Side-chain changes in a minibinder against Maturase K

The target is Maturase K from Rotaria, possibly a single domain of it.

Target sequence: MTYLEKLTLYLRLHDRNIFVNGTHLHREILMHMSQLHTFIFYISTEIEINDSIDRLSDNDIQQTFTNIGYHRVACAVNYYHKSKAICHVFSLPFVFDRLIKICNHFPAAIYEHVTELTILDDILFNYEFIVRIRKAFPSLNDLTIVILQPPSDEFGEDELRENQSIAIMKYLHLTGLATSYESDDYL

Starting binder sequence: MATDLRIEAFDADATIYVEDDKLVFIFGGQKFKADKDDEEEIEALASALKDLGIDAEASPEDED

Backbone model:
């Protein structure tokens, strides 16, 4: 008798109207696979929301996994301008080589295998943030930081953030060692 | 006998669920099904996803 024992999923989903969380994974997949011994996953969901939808916290999403007995899971949800939200849910330890569009407050963990990281946020970063990245991502080769501009109704206010984003991305877009750029800040 | 399945779909509109003991994967509006207890169907699912450019792999696992 053959059975599926291990399932590994890396899914980046968009054009959806709800987040994927522990309740959905249990109902749609896990409850039907009693012989599954190992479930390794990274699932991100990008949705458009309106002002009438209550915002969920990281803890709200985390609780859905705790409710189904999954405790080695990390979650991060962030809300952006233009009514966009991105929720990341993933098993620990993180085994994938890419982590794309995660927010500045990414879960505390060591992402040993990540070589490509994209940060998406609307907050300027500083040296402490770079130190956090270097500690959390020891194998990192390619770092992209995108700072989103708020919706603009005034002329000229966005140039500082956009210029800093461009300069920072150029400096941090290196395959070089962290020691080559740890002290330089061309903000 | 046990089977390992890995699917890595990037920037996709994909859905995965289990229905009637079949693993169902929907990608780009196209539906793929494999009996979760049938190694050949799981391997065919992974192969079909590979043909679309999705990084997918199915492998048998040694019994100990």
């Amino acid at each position: 008798m053959t059975y599926l024992e291990k399932l590994t999923l890396y899914l980046r989903l968009h054009d959806r109207n709800i987040f994927v969380n522990g309740t959905h994974l249990h109902r749609e997949i896990l409850m039907h696979m009693s012989q599954l011994h190992t479930f390794i996953f990274y699932i991100s969901t990008e949705i458009e929301i309106n002002d009438s939808i209550d915002r969920l916290s990281d803890n709200d999403i985390q609780q859905t996994f705790t409710n189904i007995g999954y405790h080695r899971v990390a979650c991060a949800v962030n809300y952006y301008h233009k009514s966009k939200a991105i929720c990341h849910v993933f098993s620990l330890p993180f085994v994938f080589d890419r982590l794309i569009k995660i927010c500045n407050h990414f879960p505390a963990a060591i992402y040993e295998h990540v070589t490509e990281l994209t940060i998406l946020d609307d907050i300027l970063f500083n040296y402490e943030f770079i130190v956090r990245i270097r500690k959390a991502f020891p194998s990192l080769n390619d770092l992209t930081i995108v700072i989103l501009q708020p919706p603009s109704d005034e002329f000229g206010e966005d140039e500082l953030r956009e210029n800093q984003s461009i300069a920072i991305m150029k400096y941090l877009h290196l395959t070089g060692l962290a020691t080559s750029y740890e002290s330089d800040d061309y903000l | 006998m046990a089977t390992d399945l890995r699917i890595e779909a990037f920037d996709a509109d994909a859905t995965i669920y289990v229905e009637d003991d079949k693993l169902v994967f929907i990608f780009g509006g196209q539906k793929f099904k494999a009996d979760k207890d049938d190694e050949e169907e799981i391997e065919a699912l992974a192969s079909a996803l590979k043909d679309l450019g999705i990084d997918a792999e199915a492998s048998p696992e040694d019994e100990d």

Every structure and binding outcome here is computed, and none is measured.

1. Engagement of the target by the variant with T3->E and I16->Y is predicted to wane sharply. In the parent sequence, binder T3 on the first strand forms backbone hydrogen bonds with target Y3 and E5, while binder I16 on the second strand rests against target L9 and I29. The variant has no reliable bound arrangement. A bulky tyrosine may fit poorly against those aliphatic side chains, but its effect cannot be separated from that of the new charge. Neither change is kept.

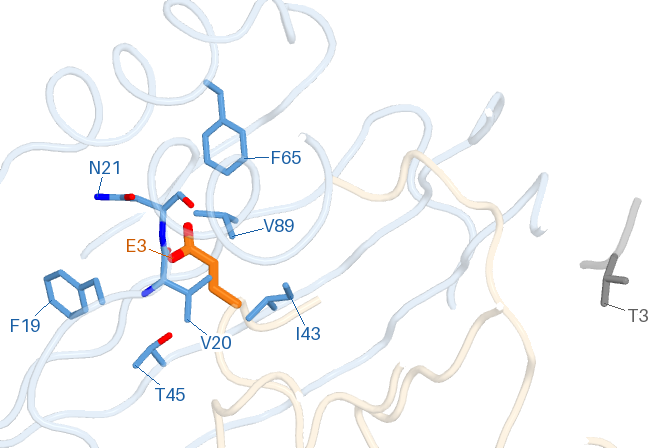
T3->E overlaid on the parent's pose, with the old side chain gray, the new one orange, and target residues including F19, V20, N21 and I43 blue. Throughout, dashed lines are the polar contacts of just the one model drawn; the text counts only contacts that most of the models share.

2. The predicted effect of L5->F with I42->A on binding is strongly negative. Binder L5 pairs through its backbone with target K6 and T8 and lies against target L7, and binder I42, in the first helix, touches target L4. The variant cannot be placed on the target with confidence. Crowding by the ring and lost nonpolar contact at the alanine are both plausible causes. The parent sequence stands.

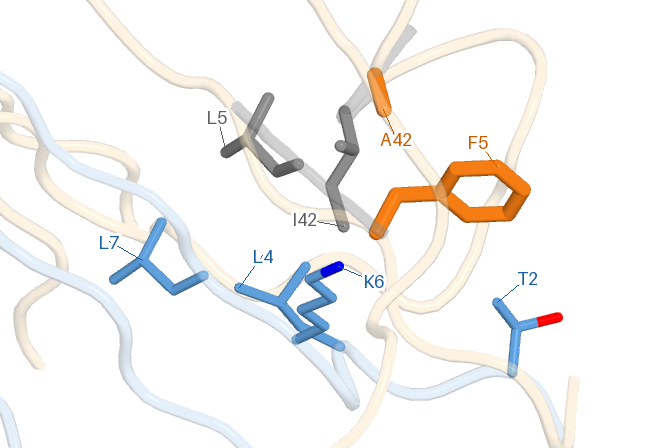
L5->F and I42->A overlaid on the parent's pose, with target T2, L4, K6 and L7.

3. Against this target, K36->I is computed to be favorable. In this binder loop, lysine and isoleucine alike form a backbone hydrogen bond with target L4 and touch target M33, so no new contact accounts for the gain. A branched hydrocarbon may simply suit the neighboring methionine better than a flexible, charged chain does. The change enters the parent sequence.

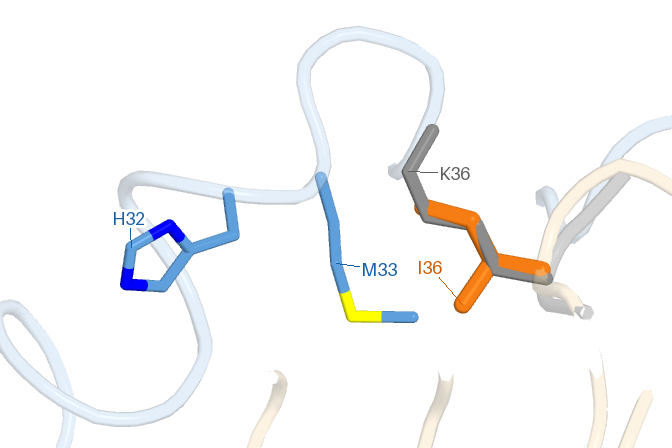
K36->I beside target H32 and M33.

4. If D4->M is applied to the binder, binding is expected to go down steeply. Either side chain on the first strand lies against target K6. Elsewhere, binder T3 gains a backbone hydrogen bond to target K6, and binder M1 loses its bond to target M1. These small shifts hardly explain the drop, although removing a negative charge beside the lysine may contribute. Aspartate stays.

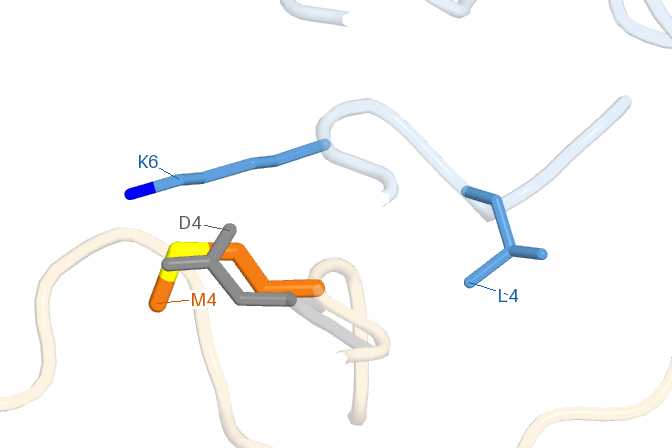
D4->M with target L4 and K6.

5. For E8->M with E39->D, the modelled result is impaired binding. Binder E8, at the end of the first strand, contacts target Y10 and F96, whereas methionine reaches only Y10. In the binder helix, D39 keeps the contact with target T2 and adds a hydrogen bond to it, but binder I42 parts from target L4. The lost packing may outweigh the new bond, though neither change is tested alone. Both are dropped.

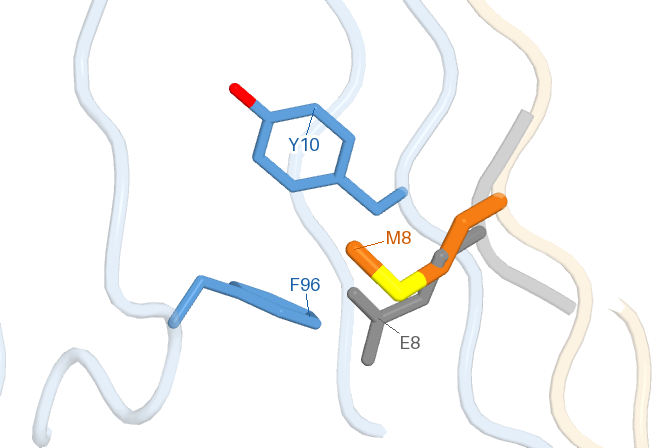
E8->M near target Y10 and F96.

6. With A9->L and T15->N, engagement of the target is predicted to weaken. Binder L9 keeps alanine's backbone hydrogen bond to target Y10, adds another to target R12 and touches target L11. Binder N15 hydrogen-bonds to target R16, which threonine only grazes in the parent sequence. However, binder M1 loses its backbone bonds to target M1 and Y3, and binder E8 leaves target F96. The local gains appear to carry a cost elsewhere, and the variant is set aside.

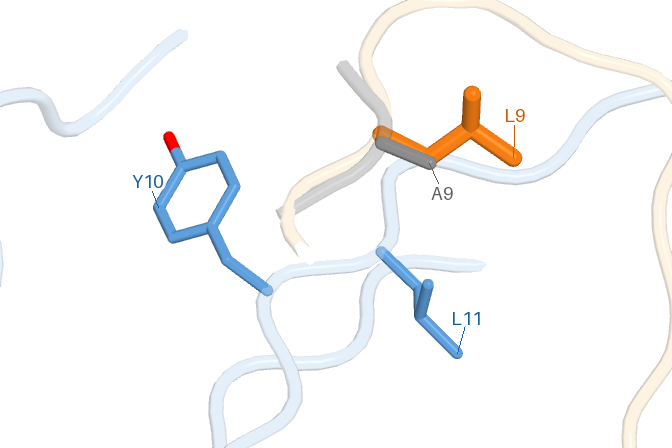
A9->L alongside target Y10 and L11.

7. The computed effect of V18->A on binding is strongly negative. Binder V18, on the second strand, forms a backbone hydrogen bond with target E28 and nestles among target I29, H32 and M33, in and just beyond a helix. With alanine, no dependable complex emerges. Since this change stands alone, valine's nonpolar bulk, its preference for strand geometry, or both, seem to matter here. Valine is retained.

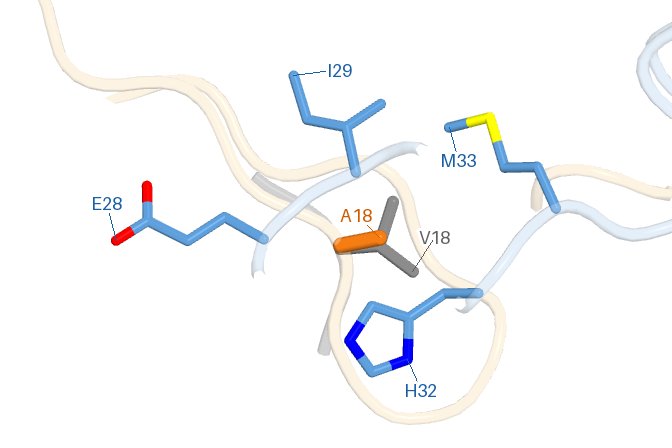
V18->A with target E28, I29, H32 and M33.

8. Pairing F10->I with E39->Q has essentially no predicted effect on binding. Binder F10 lies against target Y10 and R98, while isoleucine keeps only Y10, and binder Q39 gives up glutamate's contact with target T2. Meanwhile, binder E8 exchanges its contact with target F96 for a salt bridge to target R98, and binder T3 meets target L4. Gains and losses may roughly cancel. The parent sequence is left as it is.

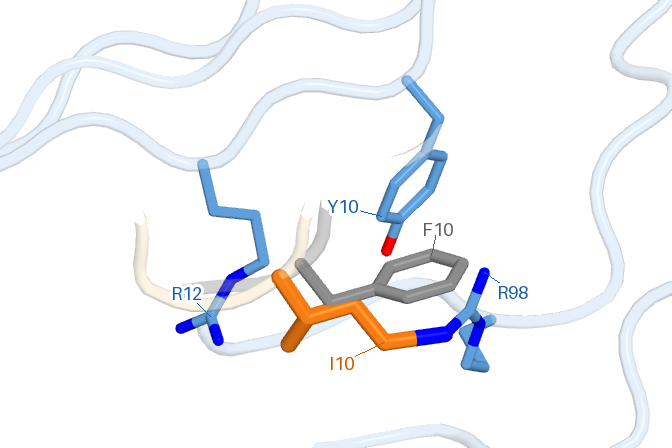
F10->I among target Y10, R12 and R98.

9. If D4->I and V18->L are applied, binding is expected to fall a long way. In the parent sequence, binder D4 adjoins target K6, and binder V18 sits against target I29, H32 and M33. The variant's placement is too uncertain for new contacts to be read. Leucine preserves nonpolar character but alters shape, and isoleucine removes the charge near the lysine. Either could be responsible, and neither is carried forward.

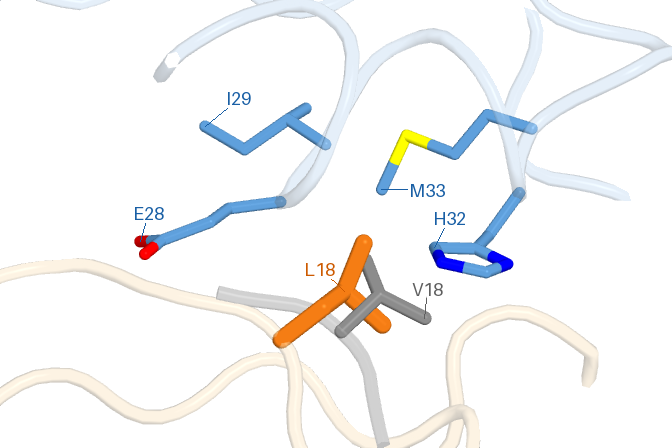
V18->L near target E28, I29, H32 and M33.

10. Modelling D11->E with V18->Y gives greatly impaired binding. Binder D11 forms a loop salt bridge with target R12, but the longer glutamate only brushes target R12 and H14. Binder Y18 keeps the backbone bond to target E28 and the contacts with target H32 and M33, but loses target I29. Binder I36 gains contact with target L4. The broken salt bridge or an ill-fitting ring could explain the result, and both changes are discarded.

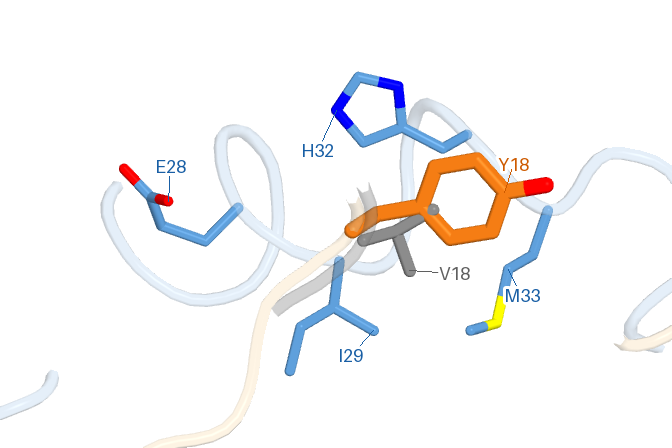
V18->Y beside target E28, I29, H32 and M33.

11. Engagement by the variant carrying L5->F and D64->I is predicted to decline severely. No trustworthy pose remains to show the pairing of binder position 5 with target K6 and T8, or its contact with target L7. Binder D64, at the chain's end, has no lasting target contact in the parent sequence. Suspicion therefore falls on the phenylalanine, shared with variant 2, although it is never tested alone. The parent sequence continues.

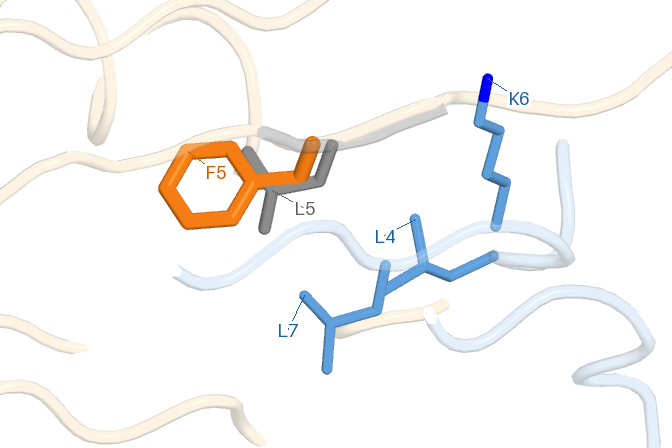
L5->F with target L4, K6 and L7.

12. The predicted effect of T3->L with D37->N on binding is positive. Binder L3 keeps the backbone bonds to target Y3 and E5, adds one to target K6 and rests against target T2. Binder L5 also gains contact with target L4. Binder position 37 skims target T2 and Y3 before and after, and asparagine also skims target Q35. The contacts suggest a more snugly seated first strand, but removing the loop's charge may help too. Both changes join the parent sequence.

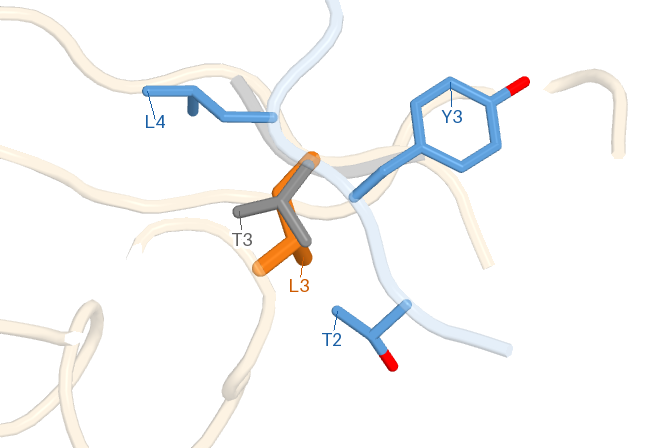
T3->L alongside target T2, Y3 and L4.

13. For this target, I7->L is computed to be highly unfavorable. Both isomers, on the binder's first strand, form backbone bonds with target T8 and Y10 and touch target L9. Binder D4 even gains a salt bridge to target K6, and binder A9 a backbone bond to target R12. The contacts do not explain the result. Isoleucine branches next to the backbone and may support the strand better. It stays in place.

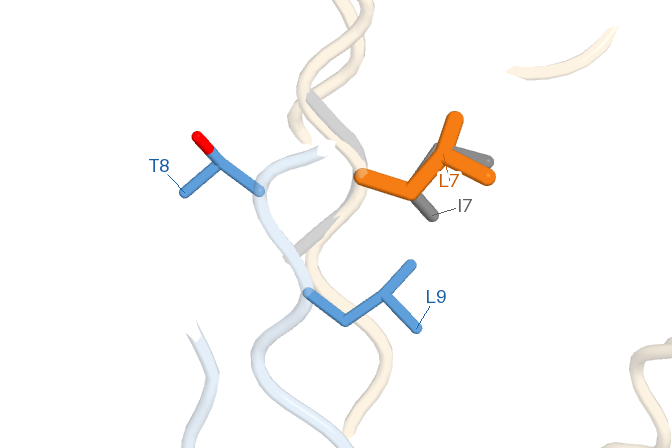
I7->L beside target T8 and L9.

14. If E8->L and E61->R are applied, binding is expected to go up. Binder L8 retains the contacts with target Y10 and F96, now offering these rings a nonpolar surface. In the binder's tail, E61 lies close to the like charge of target E5, whereas R61 rests against that glutamate and forms a salt bridge. Binder V18 loses contact with target I29 and M33. Both changes make chemical sense, and their shares of the gain are unresolved. Both are adopted.

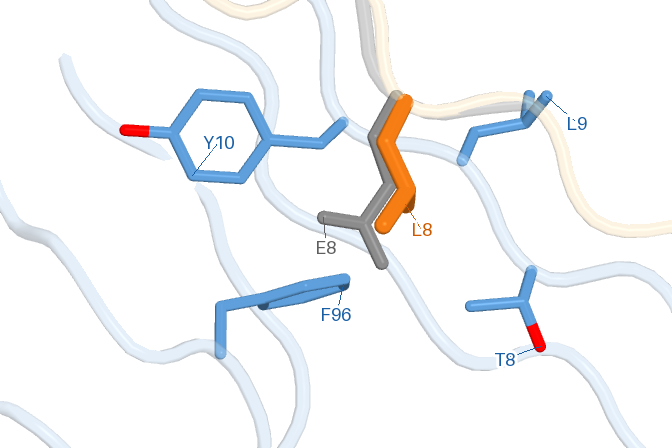
E8->L with target T8, L9, Y10 and F96.

15. The modelled outcome of A9->M with F10->N is impaired binding. Binder M9 keeps the backbone bond to target Y10, adds one to target R12 and touches target L11, while binder D11 and A12 also gain bonds to R12. Yet binder N10 only grazes target Y10, R12 and R98, where phenylalanine lies against Y10 and R98. Binder L8 also loses target F96, and binder D13 loses target H14 and its salt bridge with target R16. The loop seems to trade useful contacts for bonds to R12, and the variant is not kept.

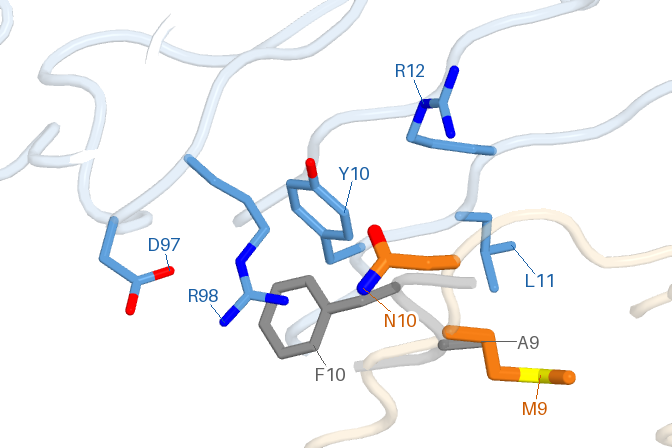
A9->M and F10->N with target Y10, L11, R12, D97 and R98.

The best design overall is variant 14, which carries T3->L, E8->L, K36->I, D37->N and E61->R. It is predicted to bind far better than the starting design, and its interface is modelled with confidence.

Final binder sequence: MALDLRILAFDADATIYVEDDKLVFIFGGQKFKADINDEEEIEALASALKDLGIDAEASPRDED

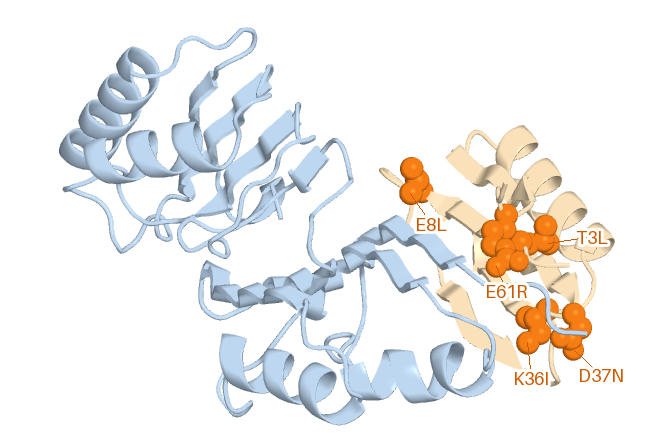
The whole final complex, with the target pale blue, the binder pale orange and the side chains that differ from the start as orange spheres.

The predictions favor a binder whose positions 3, 5, 7 and 9 pair backbone to backbone with the target from Y3 to Y10. Along this stretch they favor binder L5 against target L7, the branched binder I7 against target L9, and an acidic binder D4 beside target K6. On the second strand, they favor compact aliphatic residues, with binder I16 against target L9 and binder V18 at target E28 and H32.

Around this core, nonpolar side chains are preferred at binder position 3, at 8 and 10 near target Y10, and at 36 and 42 near target L4, along with a positive charge at 61 facing target E5. Of the adopted changes, only K36->I shows a predicted benefit in isolation.

The predictions argue against methionine at binder position 4, leucine at 7 and alanine at 18. Less directly, from combined changes, they disfavor aromatic rings at 5 or 16 and larger residues at 9 or 18. Extra hydrogen bonds alone are a poor guide, since several variants gain them while predicted binding falls.